# Sequence changes in a minibinder against IscU

The target is the iron-sulfur cluster assembly enzyme IscU.

Target sequence: MSLVRNSSRLLRSQLKRVQSVPVALYHENVVEHYENPRNVGSLDKKDVTVGTGLVGAPACGDVMKLQIKVDENGKIVDAKFKTFGCGSAIASSSLATEWVKGKSIDEAGKLKNTDIAKELRLPPVKLHCSMLAEDAIKAALADYKVKQQKKVAN

Starting binder sequence: EKILFESLFKFFKDDFIYYLEVRIKEDDNGKITYSLDLRRSDKGHESEMDFDDKEEFLETLRFILRLFNQ

The predicted pose of the binder on its target:
Amino acid sequence: MSLVRNSSRLLRSQLKRVQSVPVALYHENVVEHYENPRNVGSLDKKDVTVGTGLVGAPACGDVMKLQIKVDENGKIVDAKFKTFGCGSAIASSSLATEWVKGKSIDEAGKLKNTDIAKELRLPPVKLHCSMLAEDAIKAALADYKVKQQKKVAN
Amino acid sequence: EKILFESLFKFFKDDFIYYLEVRIKEDDNGKITYSLDLRRSDKGHESEMDFDDKEEFLETLRFILRLFNQ
Repeated sequence: MSLVRNSSRLLRSQLKRVQSVPVALYHENVVEHYENPRNVGSLDKKDVTVGTGLVGAPACGDVMKLQIKVDENGKIVDAKFKTFGCGSAIASSSLATEWVKGKSIDEAGKLKNTDIAKELRLPPVKLHCSMLAEDAIKAALADYKVKQQKKVAN
Repeated sequence: EKILFESLFKFFKDDFIYYLEVRIKEDDNGKITYSLDLRRSDKGHESEMDFDDKEEFLETLRFILRLFNQ
């Protein structure tokens, strides 16, 4: 622990400088979601009405946590995300949570990465970000469904 | 806001270098919060994850360690 403290201060300063990505390298829709992300935050994982998806793509350094809250009618009434990643990963998470709010879990399960990629105008090298967002939604839906099955069985 | 603990971990996966910075913080009201900042050395990184809940922080940290340190 202590051997890293002084290195941490210096590296943290360098990390903050290299964390900046020129905004002009992204399509306008990515910039919008990056600068004004929707639904950043978390929901209570222990709430049986909350589904949590935690997915990652280590080759790109992206990690997404995405949560949905579902009401008694099967409608997604809240969605939250936290994402490590480039601007495209953040924008994909932001758009995905925005899109699924107000939808049924069945409708949300039909969300495709290609729709996210098209809306954000993602270049080919960034298509994996939209795939990860689709994976996050599906993981959150699966977690919710498992929680509902366990609640009924108990 | 003050930092109560911070540490930086460096590890390799698939020929890439990763940095994971872990912080425990106290806000102006004395509330303990947590943060994780994961970056690949050859990429920019635009965000960190913040946590109010210790179990959420630990779960996410364990996930990252399993995913990137295989």

All structures and binding effects described here come from computation rather than measurement.

## Arg23Lys, Phe51Leu and Glu59Ser

These changes fall in the binder's second strand, fourth strand and helix. The starting design, the first baseline, has no reliable placement, so the old residues have no assignable partners. Once the changes are in the sequence, predicted affinity is lower. The mutant also lacks a reliable placement, leaving the loss unexplained.

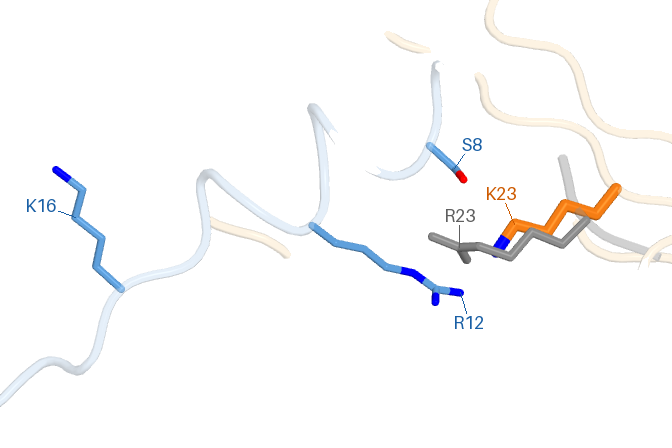
Binder Arg23Lys with target Ser8, Arg12 and Lys16; in close-ups, old side chains are gray, new ones orange and target residues blue. Each close-up shows one of several predicted models, with close polar atoms joined by dashes; the text counts only contacts that most of the models share.

## Leu4Met, Leu8Gln and Arg23Tyr

Two first-strand leucines and Arg23 change, none with known partners. The predicted effect on binding, judged against the baseline, is neutral. The placement stays uncertain, and the starting sequence is kept.

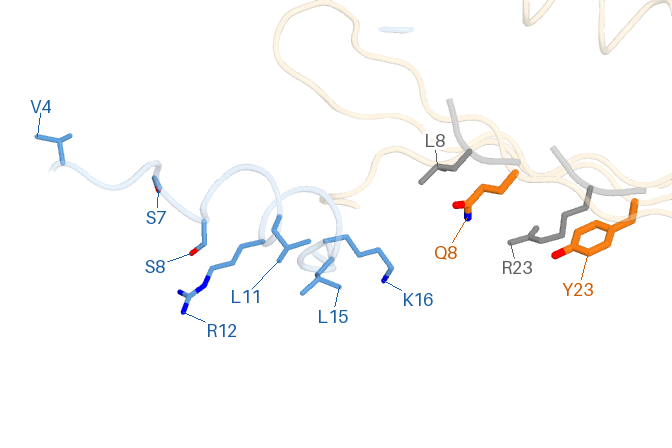
Binder Arg23Tyr and Leu8Gln with target Ser8, Leu11, Arg12 and Leu15.

## Arg39Phe and Glu59Gln

Third-strand Arg39 and helical Glu59, likewise without known partners, lose their charges. Modelled binding goes down. No dependable structure emerges to explain why, and the baseline stands.

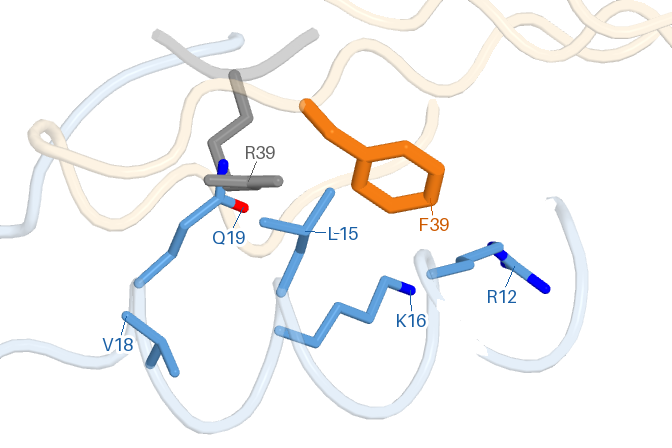
Binder Arg39Phe with target Arg12, Leu15 and Lys16.

## Asp14Gly, Lys43His and Ile64Thr

Two loop residues and one helical residue change, again without established contacts. Predicted binding to the target improves, and this mutant becomes the baseline. A credible interface appears: His43 grazes target Cys60 and Lys126, Thr64 grazes target Val63 and Phe84, and Gly14 has no stable partner. Histidine may ease repulsion from Lys126, though no change can be credited alone.

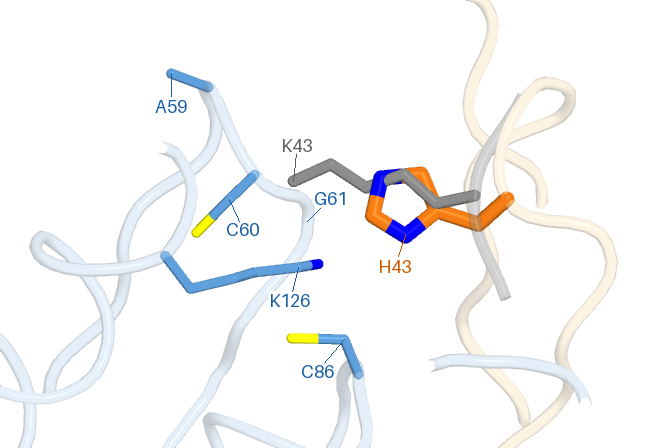
Binder Lys43His with target Cys60, Cys86 and Lys126.

## Lys31Arg, Arg40Glu and His43Lys

In the third strand, Lys31 has no stable partner, while Arg40 hydrogen-bonds to target Ala59's backbone and rests against target Cys60. Loop residue His43 grazes target Cys60 and Lys126. With these changes, predicted affinity is about the same, and the baseline stays.

Arg31 and Glu40 make no lasting contact, and Lys43 puts positive charge near Lys126. The binder shifts, its Tyr18 leaving target Pro58 and its Phe68 meeting target Gly61. Neither Arg40's hydrogen bond nor His43 appears essential.

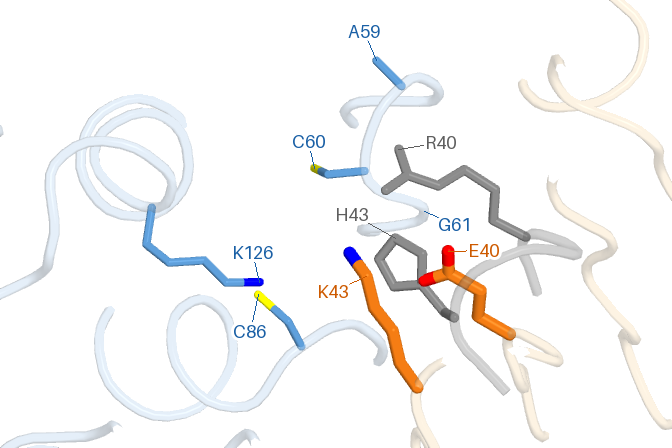
Binder His43Lys and Arg40Glu with target Ala59, Cys60 and Lys126.

## Leu38Phe and Glu59Gln

Third-strand Leu38 lies against target Phe84, and Glu59 forms a salt bridge with target Lys45. The computed effect on binding is a reduction, so the baseline is retained. The mutant has no reliable placement. A rigid ring may crowd Phe84, and neutral glutamine cannot form the salt bridge; either could contribute.

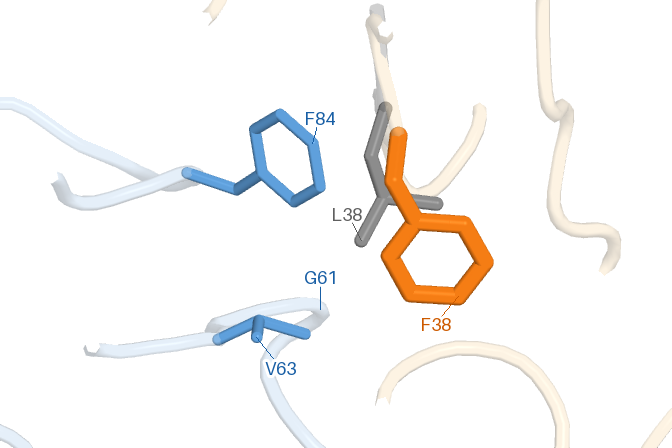
Binder Leu38Phe, superimposed on the baseline's pose, with target Gly61, Val63 and Phe84.

## Phe16His, Tyr18Phe and Glu55Asp

In the second strand, Phe16 brushes target Ala59, while Tyr18 covers target Pro58 and Gly61 and hydrogen-bonds to Pro58's backbone. Helical Glu55 pairs with target Lys46. Modelled binding stays roughly level, as does the baseline.

His16 still brushes Ala59, Phe18 keeps only Gly61, and the shorter Asp55 loses its salt bridge. Two new contacts may compensate: binder Glu6 pairs with target Arg9, and binder Glu59 meets target Leu54.

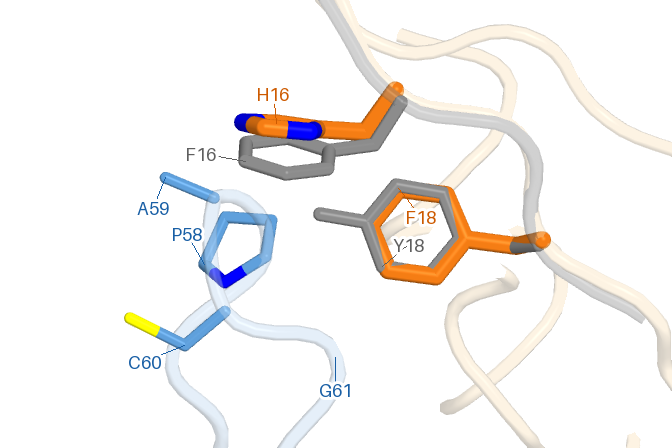
Binder Tyr18Phe and Phe16His with target Pro58 to Gly61, the baseline superimposed on the new pose.

## Tyr18Phe and Asp37Thr

Tyr18 again gives up the hydroxyl that can bond to target Pro58, this time alongside third-strand Asp37, which grazes target Phe84. Binding after these changes is predicted to improve, and both are carried forward.

The binder repositions, placing Phe18 against target Cys60 and Gly61 and its Ser47 against Phe84, while Thr37 has no stable partner. A nonpolar ring plausibly suits these small residues, but the previous mutant carried it without gain, so Thr37 or the combination may matter.

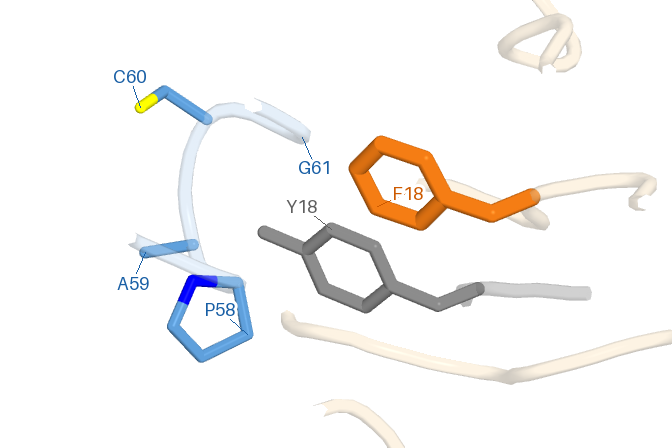
Binder Tyr18Phe with target Pro58 to Gly61.

## Glu1Asp, Phe18Gln and Phe51Leu

Terminal Glu1 has no stable partner, Phe18 covers target Cys60 and Gly61, and Phe51 brushes target Lys82. Once these changes are in place, predicted affinity is far lower, and they are discarded.

Asp1 and Leu51 behave like their predecessors, but Gln18 only grazes Gly61. As the binder shifts, its Leu38, Met49 and Glu56 lose target Gly61, Val63 and Lys82, respectively. Losing the flat aromatic face at position 18 is a likely cause, though it is not isolated.

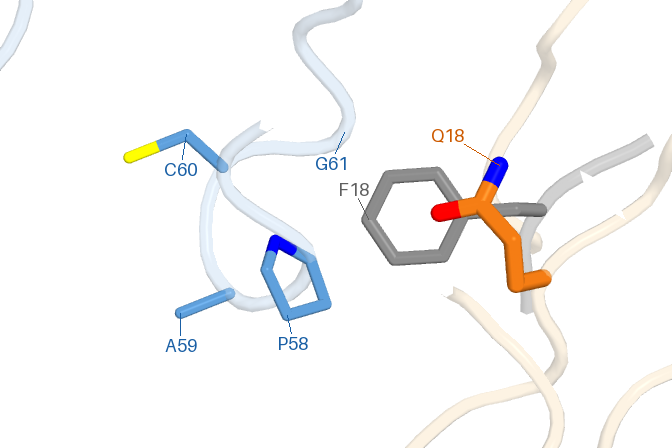
Binder Phe18Gln with target Pro58 to Gly61.

## Phe16Lys, Leu38Met and Arg40Glu

In this baseline, Phe16 and Arg40 lack stable partners, and Leu38 contacts target Gly61 and Phe84. The predicted effect on binding is an improvement, making this mutant the baseline.

The binder moves, with Lys16 brushing target Ala59, Met38 retaining Phe84 and Glu40 remaining unengaged. Flexible methionine may fit the ring more comfortably, but the contacts do not clearly explain the gain.

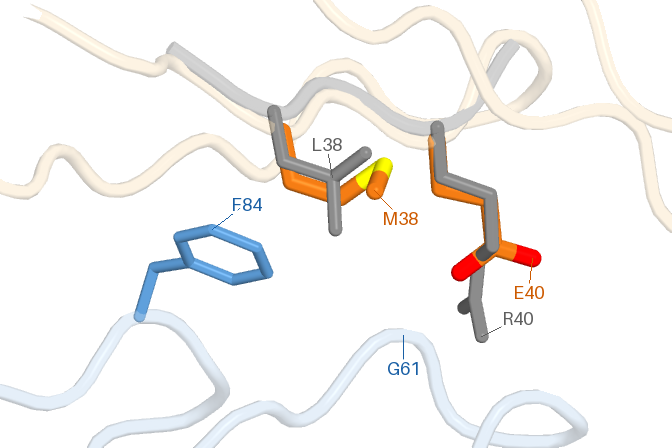
Binder Leu38Met and Arg40Glu with target Gly61 and Phe84.

## Lys13Gln, Gly44Ser and Arg62Asp

First-strand Lys13 rests on target Pro58; fourth-strand Gly44 and helical Arg62 have no lasting contacts. Modelled binding holds about steady, and the baseline remains. Despite a shift, Gln13 keeps Pro58 and the other two stay unengaged, suggesting that this contact needs no charge.

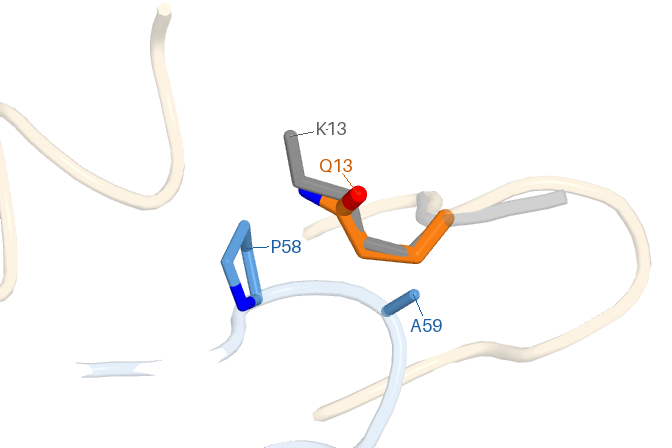
Binder Lys13Gln with target Pro58 and Ala59, the baseline superimposed on the new pose.

## Gly44Ser and Phe68Met

Gly44 has no stable partner, whereas Phe68, late in the helix, covers target Pro58 and Gly61. Predicted binding to the target is essentially unchanged, and neither change is kept.

Ser44 stays unengaged, and Met68 preserves both contacts, so a long nonpolar chain apparently can replace the ring. The binder shifts, its Met38 gaining Gly61 and its Lys13 losing Pro58.

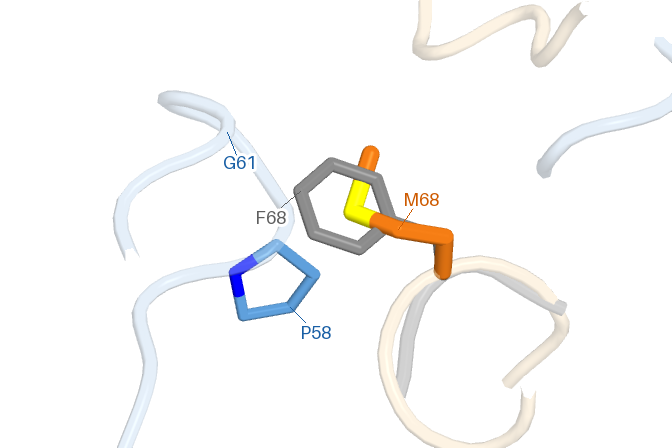
Binder Phe68Met with target Pro58 and Gly61, the baseline superimposed on the new pose.

## Tyr19Leu, Ser35Val and Glu48Gln

Of these strand residues, only Glu48 reaches the target, lightly touching its Thr83 and Phe84. With the changes in the sequence, expected affinity is about the same, and the baseline stays. Gln48 makes the same light contacts and the others make no stable ones, which probably explains the tolerance.

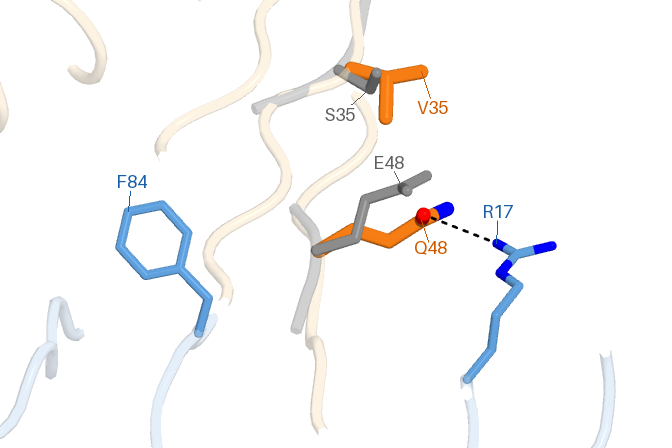
Binder Glu48Gln and Ser35Val with target Arg17 and Phe84.

## Leu36Met, Glu48Asn and Phe51Asp

Third-strand Leu36 lies against target Phe84, Glu48 grazes target Thr83 and Phe84, and Phe51 brushes target Lys82. The computed effect on binding is a large reduction, and the baseline is retained.

No reliable placement survives. Packing around Phe84 may be disturbed, or aspartate, a poor strand former, may unsettle the binder's sheet. Leucine at 51 also appears only in mutants that fare worse, hinting that Phe51 has a structural role.

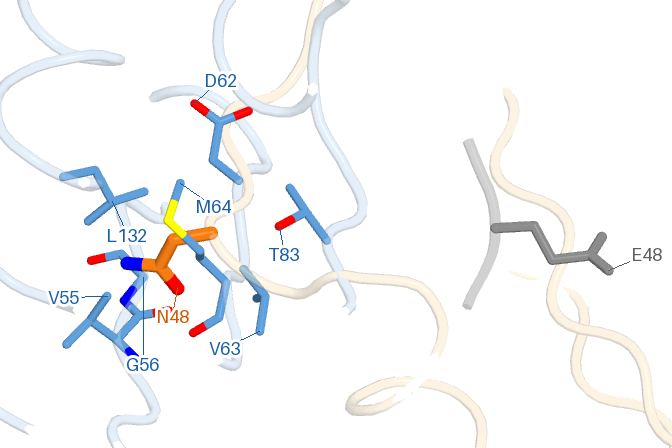
Binder Glu48Asn, superimposed on the baseline's pose, with target residues including Val63, Met64 and Thr83.

## Met38Trp, Glu55His and Phe68Val

Met38 contacts target Phe84, Glu55 pairs with target Lys46, and Phe68 covers target Pro58 and Gly61. Modelled binding goes down sharply, and the mutant is dropped.

Trp38 reaches Gly61 and Phe84, but His55 and Val68 have no stable partners. The binder shifts: its Lys13 leaves Pro58 and its Phe18 leaves target Ala59 and Gly61. Its Leu8 and Leu67 meet target Leu11 and Ala57, while its Arg23 approaches the like-charged target Arg12. Tryptophan may be too bulky and valine too short to seat the binder against this surface.

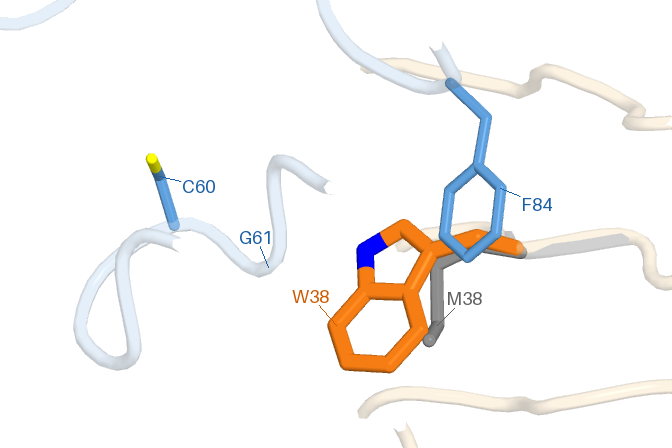
Binder Met38Trp with target Cys60, Gly61 and Phe84, the baseline superimposed on the new pose.

## Asp50Thr and Thr64Ile

Fourth-strand Asp50 makes a backbone hydrogen bond to target Lys82, and Thr64 lies against target Phe84. Predicted binding after these changes is reduced, so the baseline stands.

The binder shifts, yet Thr50 keeps the bond and Ile64 adds target Val63 to Phe84, so lost contacts do not explain the result. Position 64 may prefer the smaller threonine, or Asp50's charge may help near Lys82.

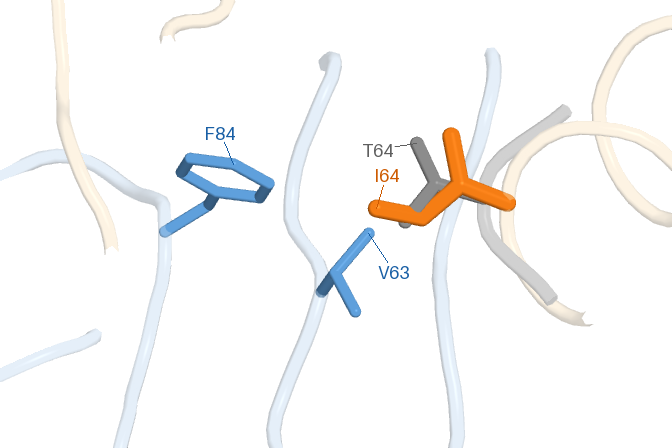
Binder Thr64Ile with target Val63 and Phe84.

## Thr60Val and Leu61Lys

Neither of these helical residues has a stable target partner. Once both changes are in the sequence, predicted affinity is higher, and they are adopted.

Val60 lightly touches target Leu54, Val63 and Lys65, while Lys61 stays unengaged. Exchanging a hydroxyl for a methyl group plausibly suits this largely nonpolar patch, although Lys61 may also contribute.

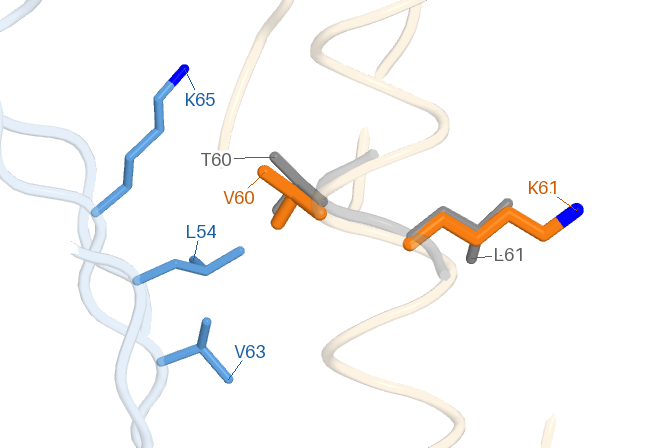
Binder Thr60Val and Leu61Lys with target Leu54, Val63 and Lys65.

## The resulting design

This last mutant is the best overall, with a confidently modelled interface and far better predicted binding than the start. It carries Asp14Gly, Phe16Lys, Tyr18Phe, Asp37Thr, Leu38Met, Arg40Glu, Lys43His, Thr60Val, Leu61Lys and Ile64Thr.

Final binder sequence: EKILFESLFKFFKGDKIFYLEVRIKEDDNGKITYSLTMRESDHGHESEMDFDDKEEFLEVKRFTLRLFNQ

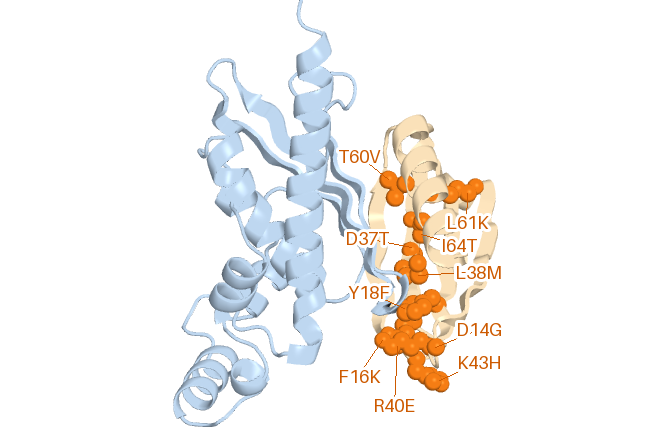
The final complex, with the target pale blue, the binder pale orange and side chains that differ from the start as orange spheres.

## What IscU asks of a binder

The predictions favor largely nonpolar cover over two neighboring patches. Around target Val63 and Phe84, binder Leu36, Met38, Met49 and Thr64 supply medium-sized side chains, and Phe63 extends the cover to target Leu54 and Val55. Along target Gly56 to Gly61, the favored residues are an aromatic at binder position 18, phenylalanine or methionine at 68, and Leu67, with lysine or glutamine at 13.

Polar contacts frame these patches. Binder Ser47 hydrogen-bonds to target Gly85's backbone, and binder Asp50 makes a backbone bond to target Lys82. Acidic side chains suit the target's lysines: binder Glu56 pairs with Lys65 and Lys82, and binder Glu59 with Lys45.

The predictions disfavor mutants with a large ring at binder position 38, glutamine at 18, valine at 68, or replacements for Phe51 or Glu59. Each of these comes with other changes, so the individual preferences remain inferences.